# Mutating a nanobody against Q9LMT1

The starting design is a 125-residue nanobody that sits against its target, UniProt protein Q9LMT1, mainly through CDR2 and CDR3. Every structure and binding verdict here is predicted rather than measured.

Target: MLEKESDLTAMEKPNNKHAADSFSSEDLVSPVKKAKKSEEVSGGGEAVAAVGNREAEEDKPSFVSEEKKEFLVEADVAEDKGARHTMEDVWVVLPDASLDFPGTLRCAHFAIYDGHGGRLAAEFAKKHLHLNVLSAGLPRELLDVKVAKKAILEGFRKTDELLLQKSVSGGWQDGATAVCVWILDQKVFVANIGDAKAVLARSSTTNELGNHTEAGNPLKAIVLTREHKAIYPQERSRIQKSGGVISSNGRLQGRLEVSRAFGDRHFKKFGVSATPDIHAFELTERENFMILGCDGLWEVFGPSDAVGFVQKLLKEGLHVSTVSRRLVKEAVKERRCKDNCTAIVIVFKRV

Starting design: QVQLVESGGGLVQAGGSLRLSCAASGFTFSRYAMGWYRQAPGKQRELVAAIYSKGSTRYGDFVKGRFTISRGNAKNTVYLQMNSLSVEDTAVYYCAAEVTTEDSETGWYYTEYYWGQGTQVTVSS

Predicted structure:
């Protein structure tokens, strides 16, 4: 059921491309500017726990990471080729993402890499990005938001640098978009390049003035990522300054629709960037779940539509593994998605 | 300010056709999903058809095959061609848009459904 809010009308203009550009003047030295949006996002976050881990037994629900504080994080993934003969989407579900970097902070990681021109870039990112982020100093003991964002930025830079070297030597022309989540303790970091999307489902149990909505109200869908397409103003400006031509179909050099990706080595000289937008927020009782999806999912689901679908299934008591499978099945079987479709559902449960 | 204005409703005999139009303003039309919903007296509002920004379409089970949704991005208009109407199709039909906007106080991008005022379709036997 839809809530009508005729008075809630900000312009749809993306208002904070400048935070996304902080990397370009930073160049691995230091962050240059904080987005106004990042301050507001951190003010909205509070802890909810849910976890998924594919290392668990197949017949069980996805993994549960016990967080001693307040929240469990449960997550799982589903994928389908759609009408394609190949699968170029690649995913990561790590409810314990510490690897060889132990520490007292909970560390979880989830990602979707949507490959194009093959899956080699997506597979490379799956193998290297999180390790490069950890190696760049992702906090493991004392949470520092600026240090975490810096580590994520460096991880993306290093991963693309290594991928481009591999691409030259191996003759790879592959690229991949990314939507990534790290959960450090009670803080969630979302990073993206390209057109995969992360959506947060958030309750309105307390409006900003302390009023409580009645139980059972639909969750609000919050889009945590900004798409990077060649036609969008900031992206277009960078591409055109680099000598790129955006054709009438909206594609760089007539070929590439996205303006940020790992790989795509022949387009890097035209301003295709692997620098992510990074968004952070605190988990509270209001954050119910997140949906990460490749562009195939979002071609047949609007954000509120997907949140409502997932919310209904969770209210029926279904495990996150079933919820993710049902979401992708709906996209492909009922809504006739033709492209590869991958979704990760991340549920935050208060304990 | 998002505005959705429906037209094309009216009285039609069973077996007949109608074409609904919805003019949209206040947002970048081509970027967002549009849809038609209907509500008969005493019933819940239900999806009739949706069309996504890249042209994918979805229909409620009861209307598959009889109705066609389309969009004219140059005219900021979504259409519903309804054929083979029956008395069960009598309802108020609402245009809807699923639009992502920034909340100026938080800076977060909220997705909301916006609705037109509705247009009555009445199918006589």
């Amino acid at each position: 059921m839809l809530e009508k809010e005729s008075d809630l009308t900000a312009m749809e203009k993306p208002n904070n491309k400048h935070a996304a550009d902080s990397f370009s003047s930073e160049d691995l030295v230091s962050p240059v500017k904080k987005a106004k949006k990042s301050e507001e996002v951190s003010g909205g976050g509070e802890a909810v726990a849910a976890v998924g881990n594919r290392e668990a037994e197949e017949d069980k629900p996805s993994f549960v990471s016990e967080e001693k504080k307040e929240f469990l994080v449960e997550a799982d993934v589903a994928e389908d080729k759609g009408a394609r003969h190949t699968m170029e989407d690649v995913w990561v579900v790590l409810p314990d993402a510490s690897l060889d970097f132990p520490g007292t902070l909970r560390c979880a990681h989830f990602a979707i890499y949507d490959g194009h021109g093959g899956r080699l870039a997506a597979e490379f990112a799956k193998k290297h990005l999180h390790l490069n982020v950890l190696s760049a100093g992702l906090p493991r003991e004392l949470l520092d938001v600026k240090v975490a964002k810096k580590a994520i930025l460096e991880g993306f830079r290093k991963t693309d640098e290594l991928l481009l070297q591999k691409s030259v030597s191996g003759g790879w022309q592959d690229g991949a978009t990314a939507v990534c989540v790290w959960i450090l303790d009670q803080k969630v970091f979302v990073a993206n390049i390209g057109d995969a999307k992360a959506v947060l489902a958030r309750s309105s149990t307390t409006n900003e003035l302390g009023n409580h909505t009645e139980a059972g109200n639909p969750l609000k869908a919050i889009v945590l990522t900004r798409e990077h397409k060649a036609i969008y103003p900031q992206e277009r400006s960078r591409i055109q300054k680099s000598g790129g031509v955006i054709s009438s179909n909206g594609r760089l050099q007539g070929r590439l629709e996205v303006s940020r990706a790992f790989g795509d080595r022949h387009f890097k000289k035209f301003g295709v960037s692997a620098t992510p937008d990074i968004h952070a927020f605190e988990l509270t009782e209001r954050e119910n779940f997140m949906i990460l999806g490749c562009d195939g999912l979002w071609e047949v689901f609007g954000p509120s539509d997907a949140v409502g679908f997932v919310q209904k299934l969770l209210k029926e008591g279904l495990h996150v593994s079933t919820v993710s499978r049902r979401l992708v099945k709906e996209a492909v079987k009922e809504r006739r998605c033709k492209d590869n479709c991958t979704a990760i559902v991340i549920v935050f449960k208060r304990v | 300010q998002v505005q959705l204005v429906e037209s094309g409703g009216g009285l039609v005999q069973a077996g007949g056709s109608l074409r609904l139009s919805c003019a949209a303003s206040g947002f970048t039309f081509s970027r967002y999903a549009m849809g038609w919903y209907r509500q008969a007296p005493g019933k819940q509002r239900e999806l009739v058809a949706a069309i996504y920004s890249k042209g994918s379409t979805r229909y409620g089970d009861f209307v598959k095959g009889r109705f066609t949704i389309s969009r004219g991005n140059a005219k900021n208009t979504v259409y519903l061609q309804m054929n083979s109407l029956s008395v069960e199709d009598t309802a108020v039909y609402y245009c809807a848009a699923e639009v992502t906007t920034e909340d100026s106080e938080t800076g977060w991008y909220y997705t909301e459904y916006y609705w037109g005022q509705g247009t009555q379709v009445t199918v006589s036997s």

Numbering runs sequentially along each chain, not by an antibody scheme. In CDR3, Tyr109 and Thr111 pair backbone to backbone with target Val223 and Ala221, while Glu98 hydrogen-bonds to the backbone of target Ser304 and Asp305. In CDR2, Tyr52 lies against target Glu299 through Phe301, and Lys54 and Arg58 form salt bridges. Each step mutates the reference, meaning the best design so far.

## Step 1: Thr28 to Lys, Tyr32 to Asn, Glu102 to Gln, Trp108 to Leu

Trp108 rests on target Leu200, Arg202, Ile222 and Phe281. Tyr32 grazes target Glu12, and the other two make no lasting contact.

With these mutations in place, the binder is predicted to underperform the reference by a wide margin. No reliable pose emerges. Losing the aromatic ring at 108 is a plausible cause, though it is not tested alone.

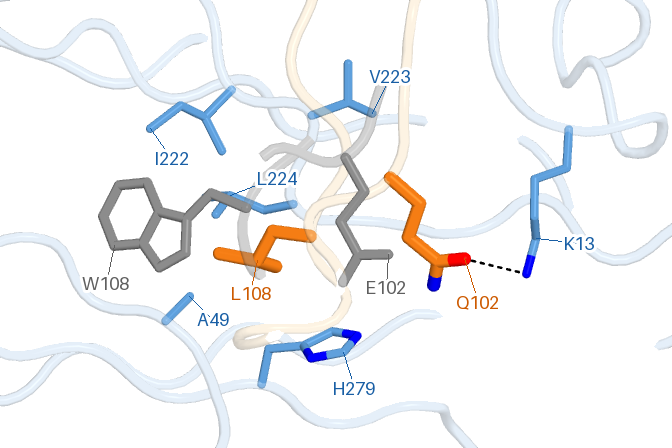
Trp108 to Leu and Glu102 to Gln, with old side chains in gray overlaid on the new pose, new ones in orange, and target residues including Ile222 and Leu224 in blue. Here and below, any dashes link polar atoms that lie close in one sampled model; only those that persist from model to model count as bonds in the text.

## Step 2: Tyr113 to Asp

Tyr113, in CDR3, leans on target Ser304.

The predicted verdict for this variant is an equivalent binder, so the reference stays. The pose changes, placing Asp113 near the like-charged target Glu5. The ring appears dispensable, but the acid offers no evident benefit.

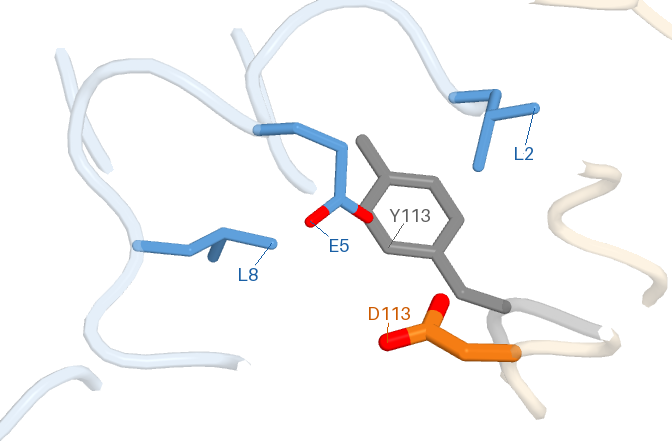
Tyr113 to Asp near target Leu2, Glu5 and Leu8, with the old binder overlaid on the new pose.

## Step 3: Arg31 to Val, Val99 to Asn, Thr101 to Tyr, Thr111 to Trp

Arg31 touches target Tyr232. Thr111 meets target Pro303 and hydrogen-bonds to Ala221 and Ser304. Val99 and Thr101 have no steady partners.

All told, this variant is expected to bind far more weakly, and it finds no dependable placement. A bulky indole at 111 may not fit where the backbones pair closely, although the other mutations could contribute.

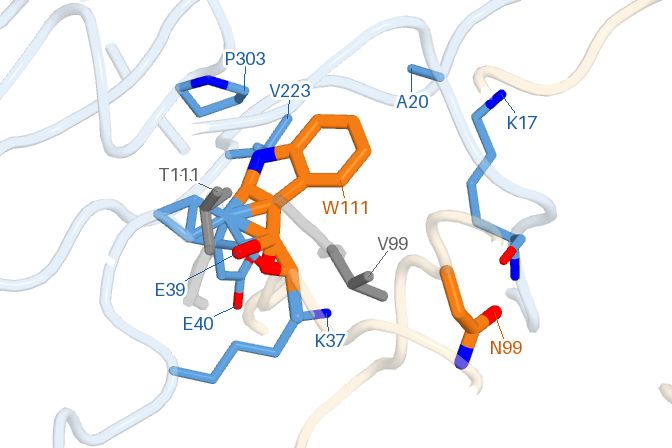
Thr111 to Trp and Val99 to Asn, with target residues including Val223 and Pro303.

## Step 4: Ala50 to Tyr, Phe62 to Ser, Tyr113 to Asp

Ala50 in CDR2 and Phe62 in the framework make no stable target contact, while Tyr113 touches target Ser304.

After these mutations, the binder is predicted to bind more loosely, and its pose is uncertain. Since Asp113 alone is tolerated, suspicion falls on Tyr50 or Ser62, which might disturb the nanobody's own packing.

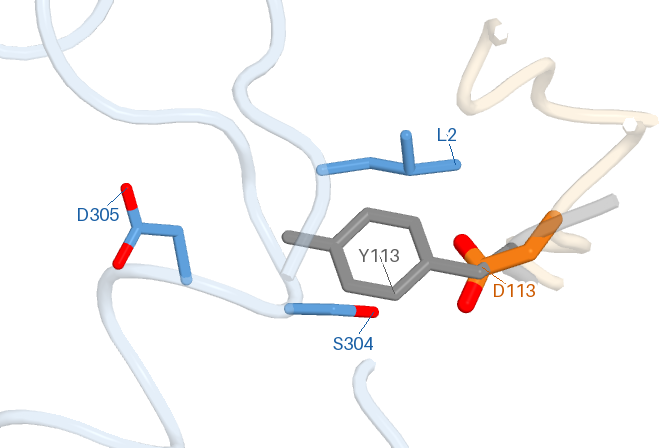
Tyr113 to Asp, with target Leu2, Ser304 and Asp305.

## Step 5: Phe27 to Ser, Thr28 to Ile, Thr101 to Val, Trp108 to Phe

Of these residues, only Trp108 steadily engages the target, at the patch around Leu200 and Ile222.

Relative to the reference, these mutations strengthen the modelled association, and all four carry forward. In a different pose, Phe108 nestles against target Ile222, Leu224 and His279, while the others remain without partners. The smaller ring may suit this largely nonpolar surface, but the gain belongs to the set.

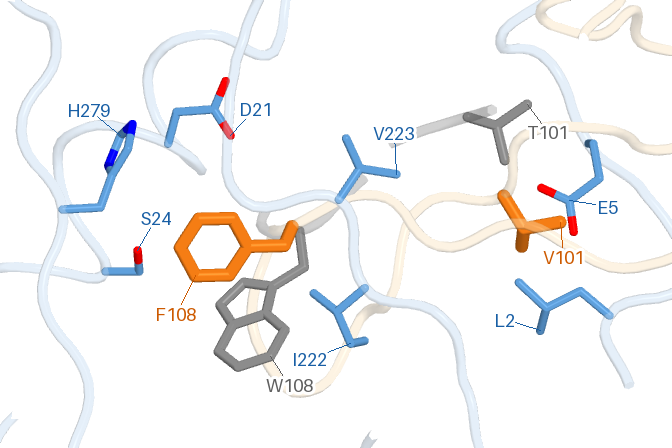
Trp108 to Phe and Thr101 to Val, with target residues including Ile222, Val223 and His279.

## Step 6: Arg31 to Ser, Thr100 to Glu, Tyr109 to Thr

Arg31 now only brushes target Glu12, Thr100 has no steady partner, and Tyr109 holds target Val223 through its backbone.

Against the target, this variant is predicted to perform better than the reference, and replaces it. Thr109 keeps the backbone bond, which needs no ring, while Ser31 and Glu100 make no lasting contact. As the pose shifts, binder Ser56 gains a hydrogen bond to the backbone of target Glu299, and binder Glu98 loses one to target Ser304. This exchange does not clearly explain the gain.

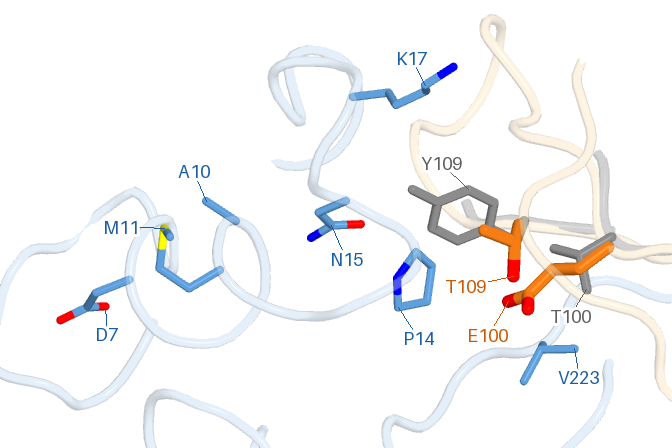
Tyr109 to Thr and Thr100 to Glu, with target residues including Asn15 and Val223.

## Step 7: Val101 to Thr, Thr106 to Ile, Thr109 to Tyr

Within CDR3, Val101 has no regular contact, Thr106 skims target Arg202 and Ile222, and Thr109 pairs with target Val223.

With these mutations in place, the binder is predicted to underperform the reference. Ile106 meets target Ile222, Tyr109 adds contact with target Arg226, and binder Glu98 gains contacts with target Pro303 and Ser304. However, binder Glu105 loses its salt bridges to target Arg202 and Arg286, which may outweigh the added packing.

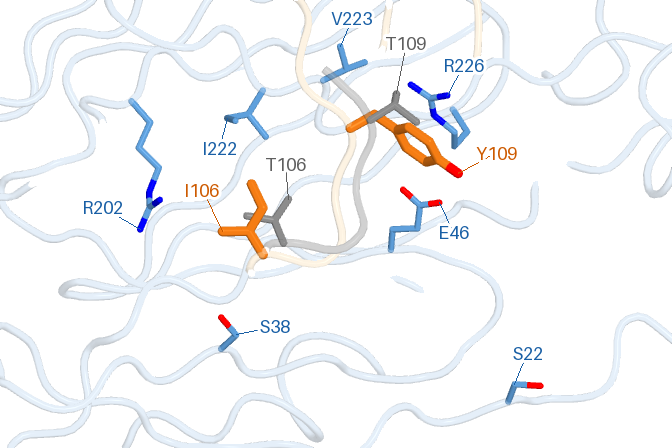
Thr109 to Tyr and Thr106 to Ile, with target residues including Arg202, Ile222 and Arg226.

## Step 8: Ile28 to Thr, Ala33 to Val, Thr109 to Tyr

Neither Ile28 nor Ala33, both in CDR1, steadily touches the target. Thr109 bonds to target Val223.

The computed verdict is a severely impaired binder, with no trustworthy pose. Thr28 and Tyr109 both occur in earlier designs that settle on the target, so the branched Val33 is a suspect, perhaps crowding the base of the loops.

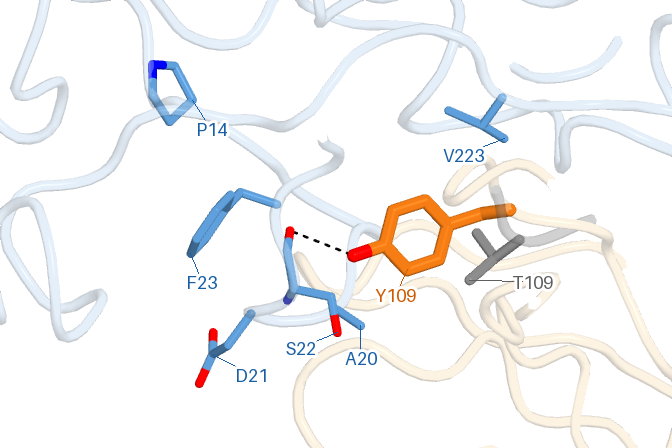
Thr109 to Tyr, with target residues including Pro14, Phe23 and Val223.

## Step 9: Phe29 to Glu, Tyr32 to Ile, Thr106 to Tyr

Phe29 grazes target Pro14, Tyr32 lies on target Pro303, and Thr106 lightly touches target Arg202 and Ile222.

All told, this variant is predicted to bind much more weakly. Ile32 still meets target Pro303, and Glu29 has no partner. Tyr106 reaches target Pro31, Arg54, Arg202 and Ile222, hydrogen-bonding to Arg202 and Glu287. Meanwhile, binder Lys54 and Asp103 lose their salt bridges to target Asp295 and Lys220, respectively. Those losses, or a CDR1 unsettled by removing its aromatics, may cost more than the new contacts supply.

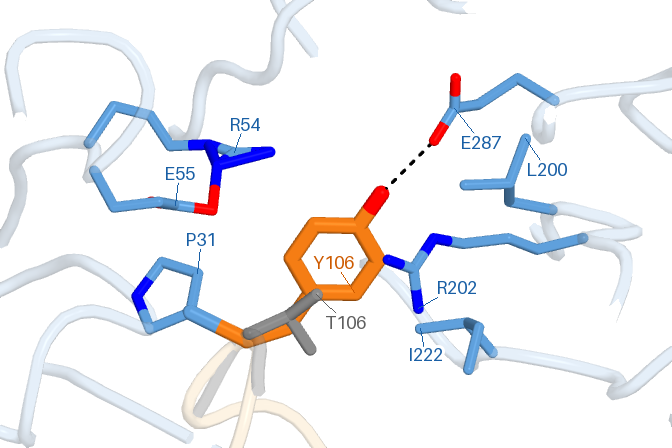
Thr106 to Tyr near target Arg202, Ile222 and Glu287, with the old binder overlaid on the new pose.

## Step 10: Ile28 to Thr, Val101 to Thr, Thr109 to Trp

Only Thr109 has a steady contact here, its backbone bond to target Val223.

After these mutations, the binder is expected to bind about as before, and the reference stands. Trp109 keeps that bond and lies across target Val223 and Arg226. Binder Glu100 forms a salt bridge with that arginine, and binder Glu98 regains its bond to target Ser304. Losses may offset this, as binder Ser56 and Tyr110 give up contacts with target Glu299 and Ile222, respectively.

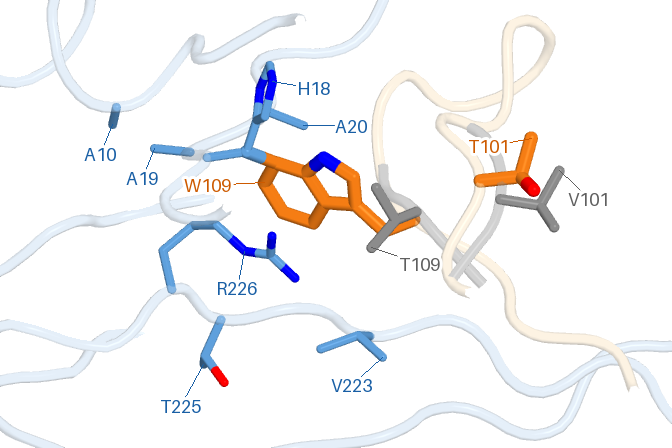
Thr109 to Trp and Val101 to Thr, with target residues including Val223, Thr225 and Arg226.

## Step 11: Val101 to Thr, Ser104 to Glu, Thr109 to Trp

Val101 and Ser104 lack lasting contacts, while Thr109 pairs with target Val223.

Relative to the reference, these mutations strengthen the predicted association, making this the new reference. Trp109 again covers target Val223 and Arg226, where a broad indole suits both a nonpolar side chain and a flat cation. Binder Glu98 and Glu100 gain the same bonds as in step 10, though binder Lys54 loses its bridge to target Asp295.

This design differs from step 10 only by keeping Ile28 and adding Glu104. Neither shows a steady target contact, so the benefit may be indirect, through loop shape or overall charge.

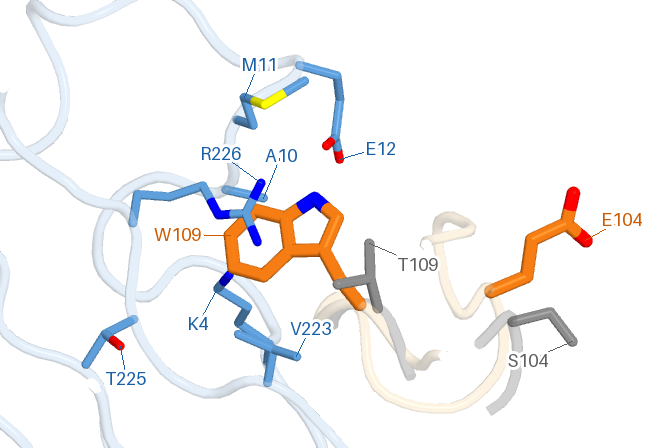
Thr109 to Trp and Ser104 to Glu, with target residues including Lys4, Val223 and Arg226.

## Step 12: Gly107 to Asn, Trp109 to Tyr

Gly107 has no regular partner, and Trp109 covers target Val223 and Arg226.

Against the target, this variant probably performs worse than the reference in the prediction, and is set aside. Asn107 hydrogen-bonds to target Ser22. Tyr109 keeps the backbone pairing and bonds to target Asn15, but the indole's packing is gone. That loss, or reduced loop flexibility without glycine, could be responsible.

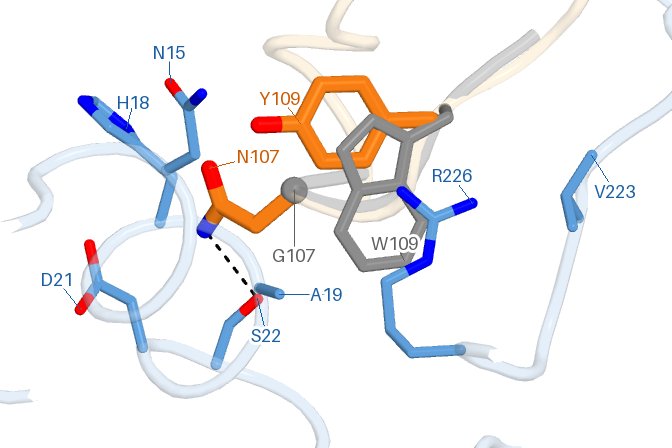
Trp109 to Tyr and Gly107 to Asn, with target residues including Asn15, Ser22, Val223 and Arg226.

## Step 13: Ala50 to Val

Ala50, in CDR2, makes no steady target contact.

With Val50 in place, the binder is predicted to match the reference, which is retained. Valine also stays off the target, although the shifted pose adds contacts elsewhere, including a hydrogen bond from binder Tyr52 to target Arg335. A little extra bulk seems tolerated here.

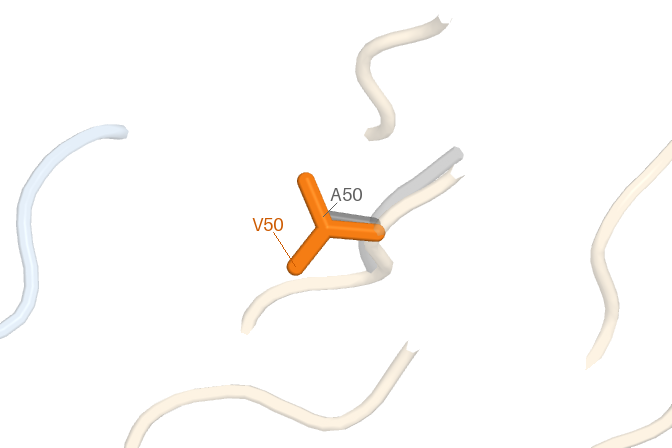
Ala50 to Val, with no target residue close enough to draw.

## Step 14: Tyr52 to Phe

Tyr52 lies against target Glu299, Val300 and Phe301 and hydrogen-bonds to the Val300 backbone.

The predicted verdict is an impaired binder. Phe52 still touches target Glu299 and Val300, but loses the hydrogen bond and the Phe301 contact. The pose shifts, and binder Glu98 loses contacts with target Ser304. Because only a hydroxyl is removed, its bond likely helps hold the binder in position.

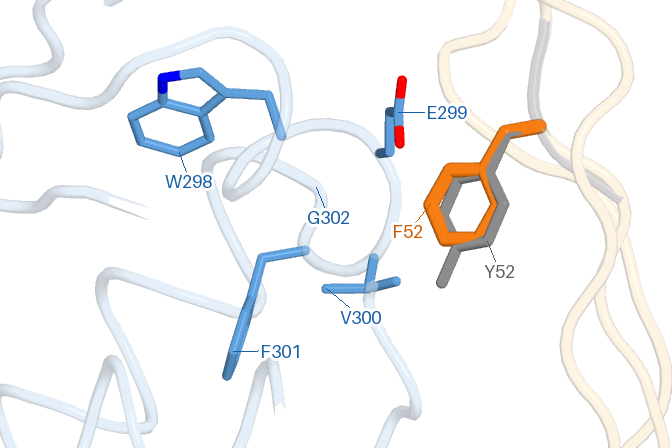
Tyr52 to Phe near target Glu299, Val300 and Phe301, with the old binder overlaid on the new pose.

## The resulting design

The best design comes from step 11 and is predicted to bind far better than the start. It carries Phe27 to Ser, Thr28 to Ile, Arg31 to Ser, Thr100 to Glu, Ser104 to Glu, Trp108 to Phe and Tyr109 to Trp.

Final design: QVQLVESGGGLVQAGGSLRLSCAASGSIFSSYAMGWYRQAPGKQRELVAAIYSKGSTRYGDFVKGRFTISRGNAKNTVYLQMNSLSVEDTAVYYCAAEVETEDEETGFWYTEYYWGQGTQVTVSS

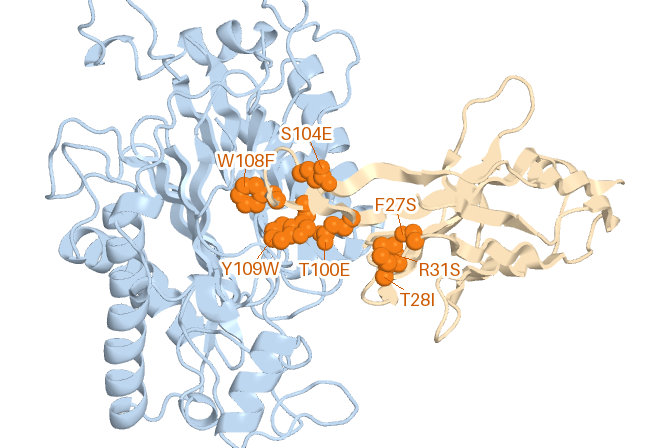
The final complex, with the target pale blue, the binder pale orange and side chains that differ from the start as orange spheres.

## What this target wants

The predictions favor a CDR3 whose backbone pairs with target Val223 and Ala221 through binder positions 109 and 111. The preferred combination has phenylalanine at 108 against target Ile222, Leu224 and His279, tryptophan at 109 over target Val223 and Arg226, and a compact threonine at 111, which joins binder Glu98 in bonding to target Ser304.

Acidic side chains complement the surrounding basic residues: binder Glu100 meets target Arg226, binder Asp103 meets target Lys220, and binder Glu105 meets target Arg202 and Arg286. In CDR2, tyrosine at 52 is the clearest single preference, with its hydroxyl reaching the target Val300 backbone.

The predictions disfavor removing that hydroxyl. More tentatively, because these mutations come in groups, they disfavor leucine at 108, tyrosine at 109, added bulk at 33 or 111, and larger residues at 106 that gain packing while salt bridges are lost.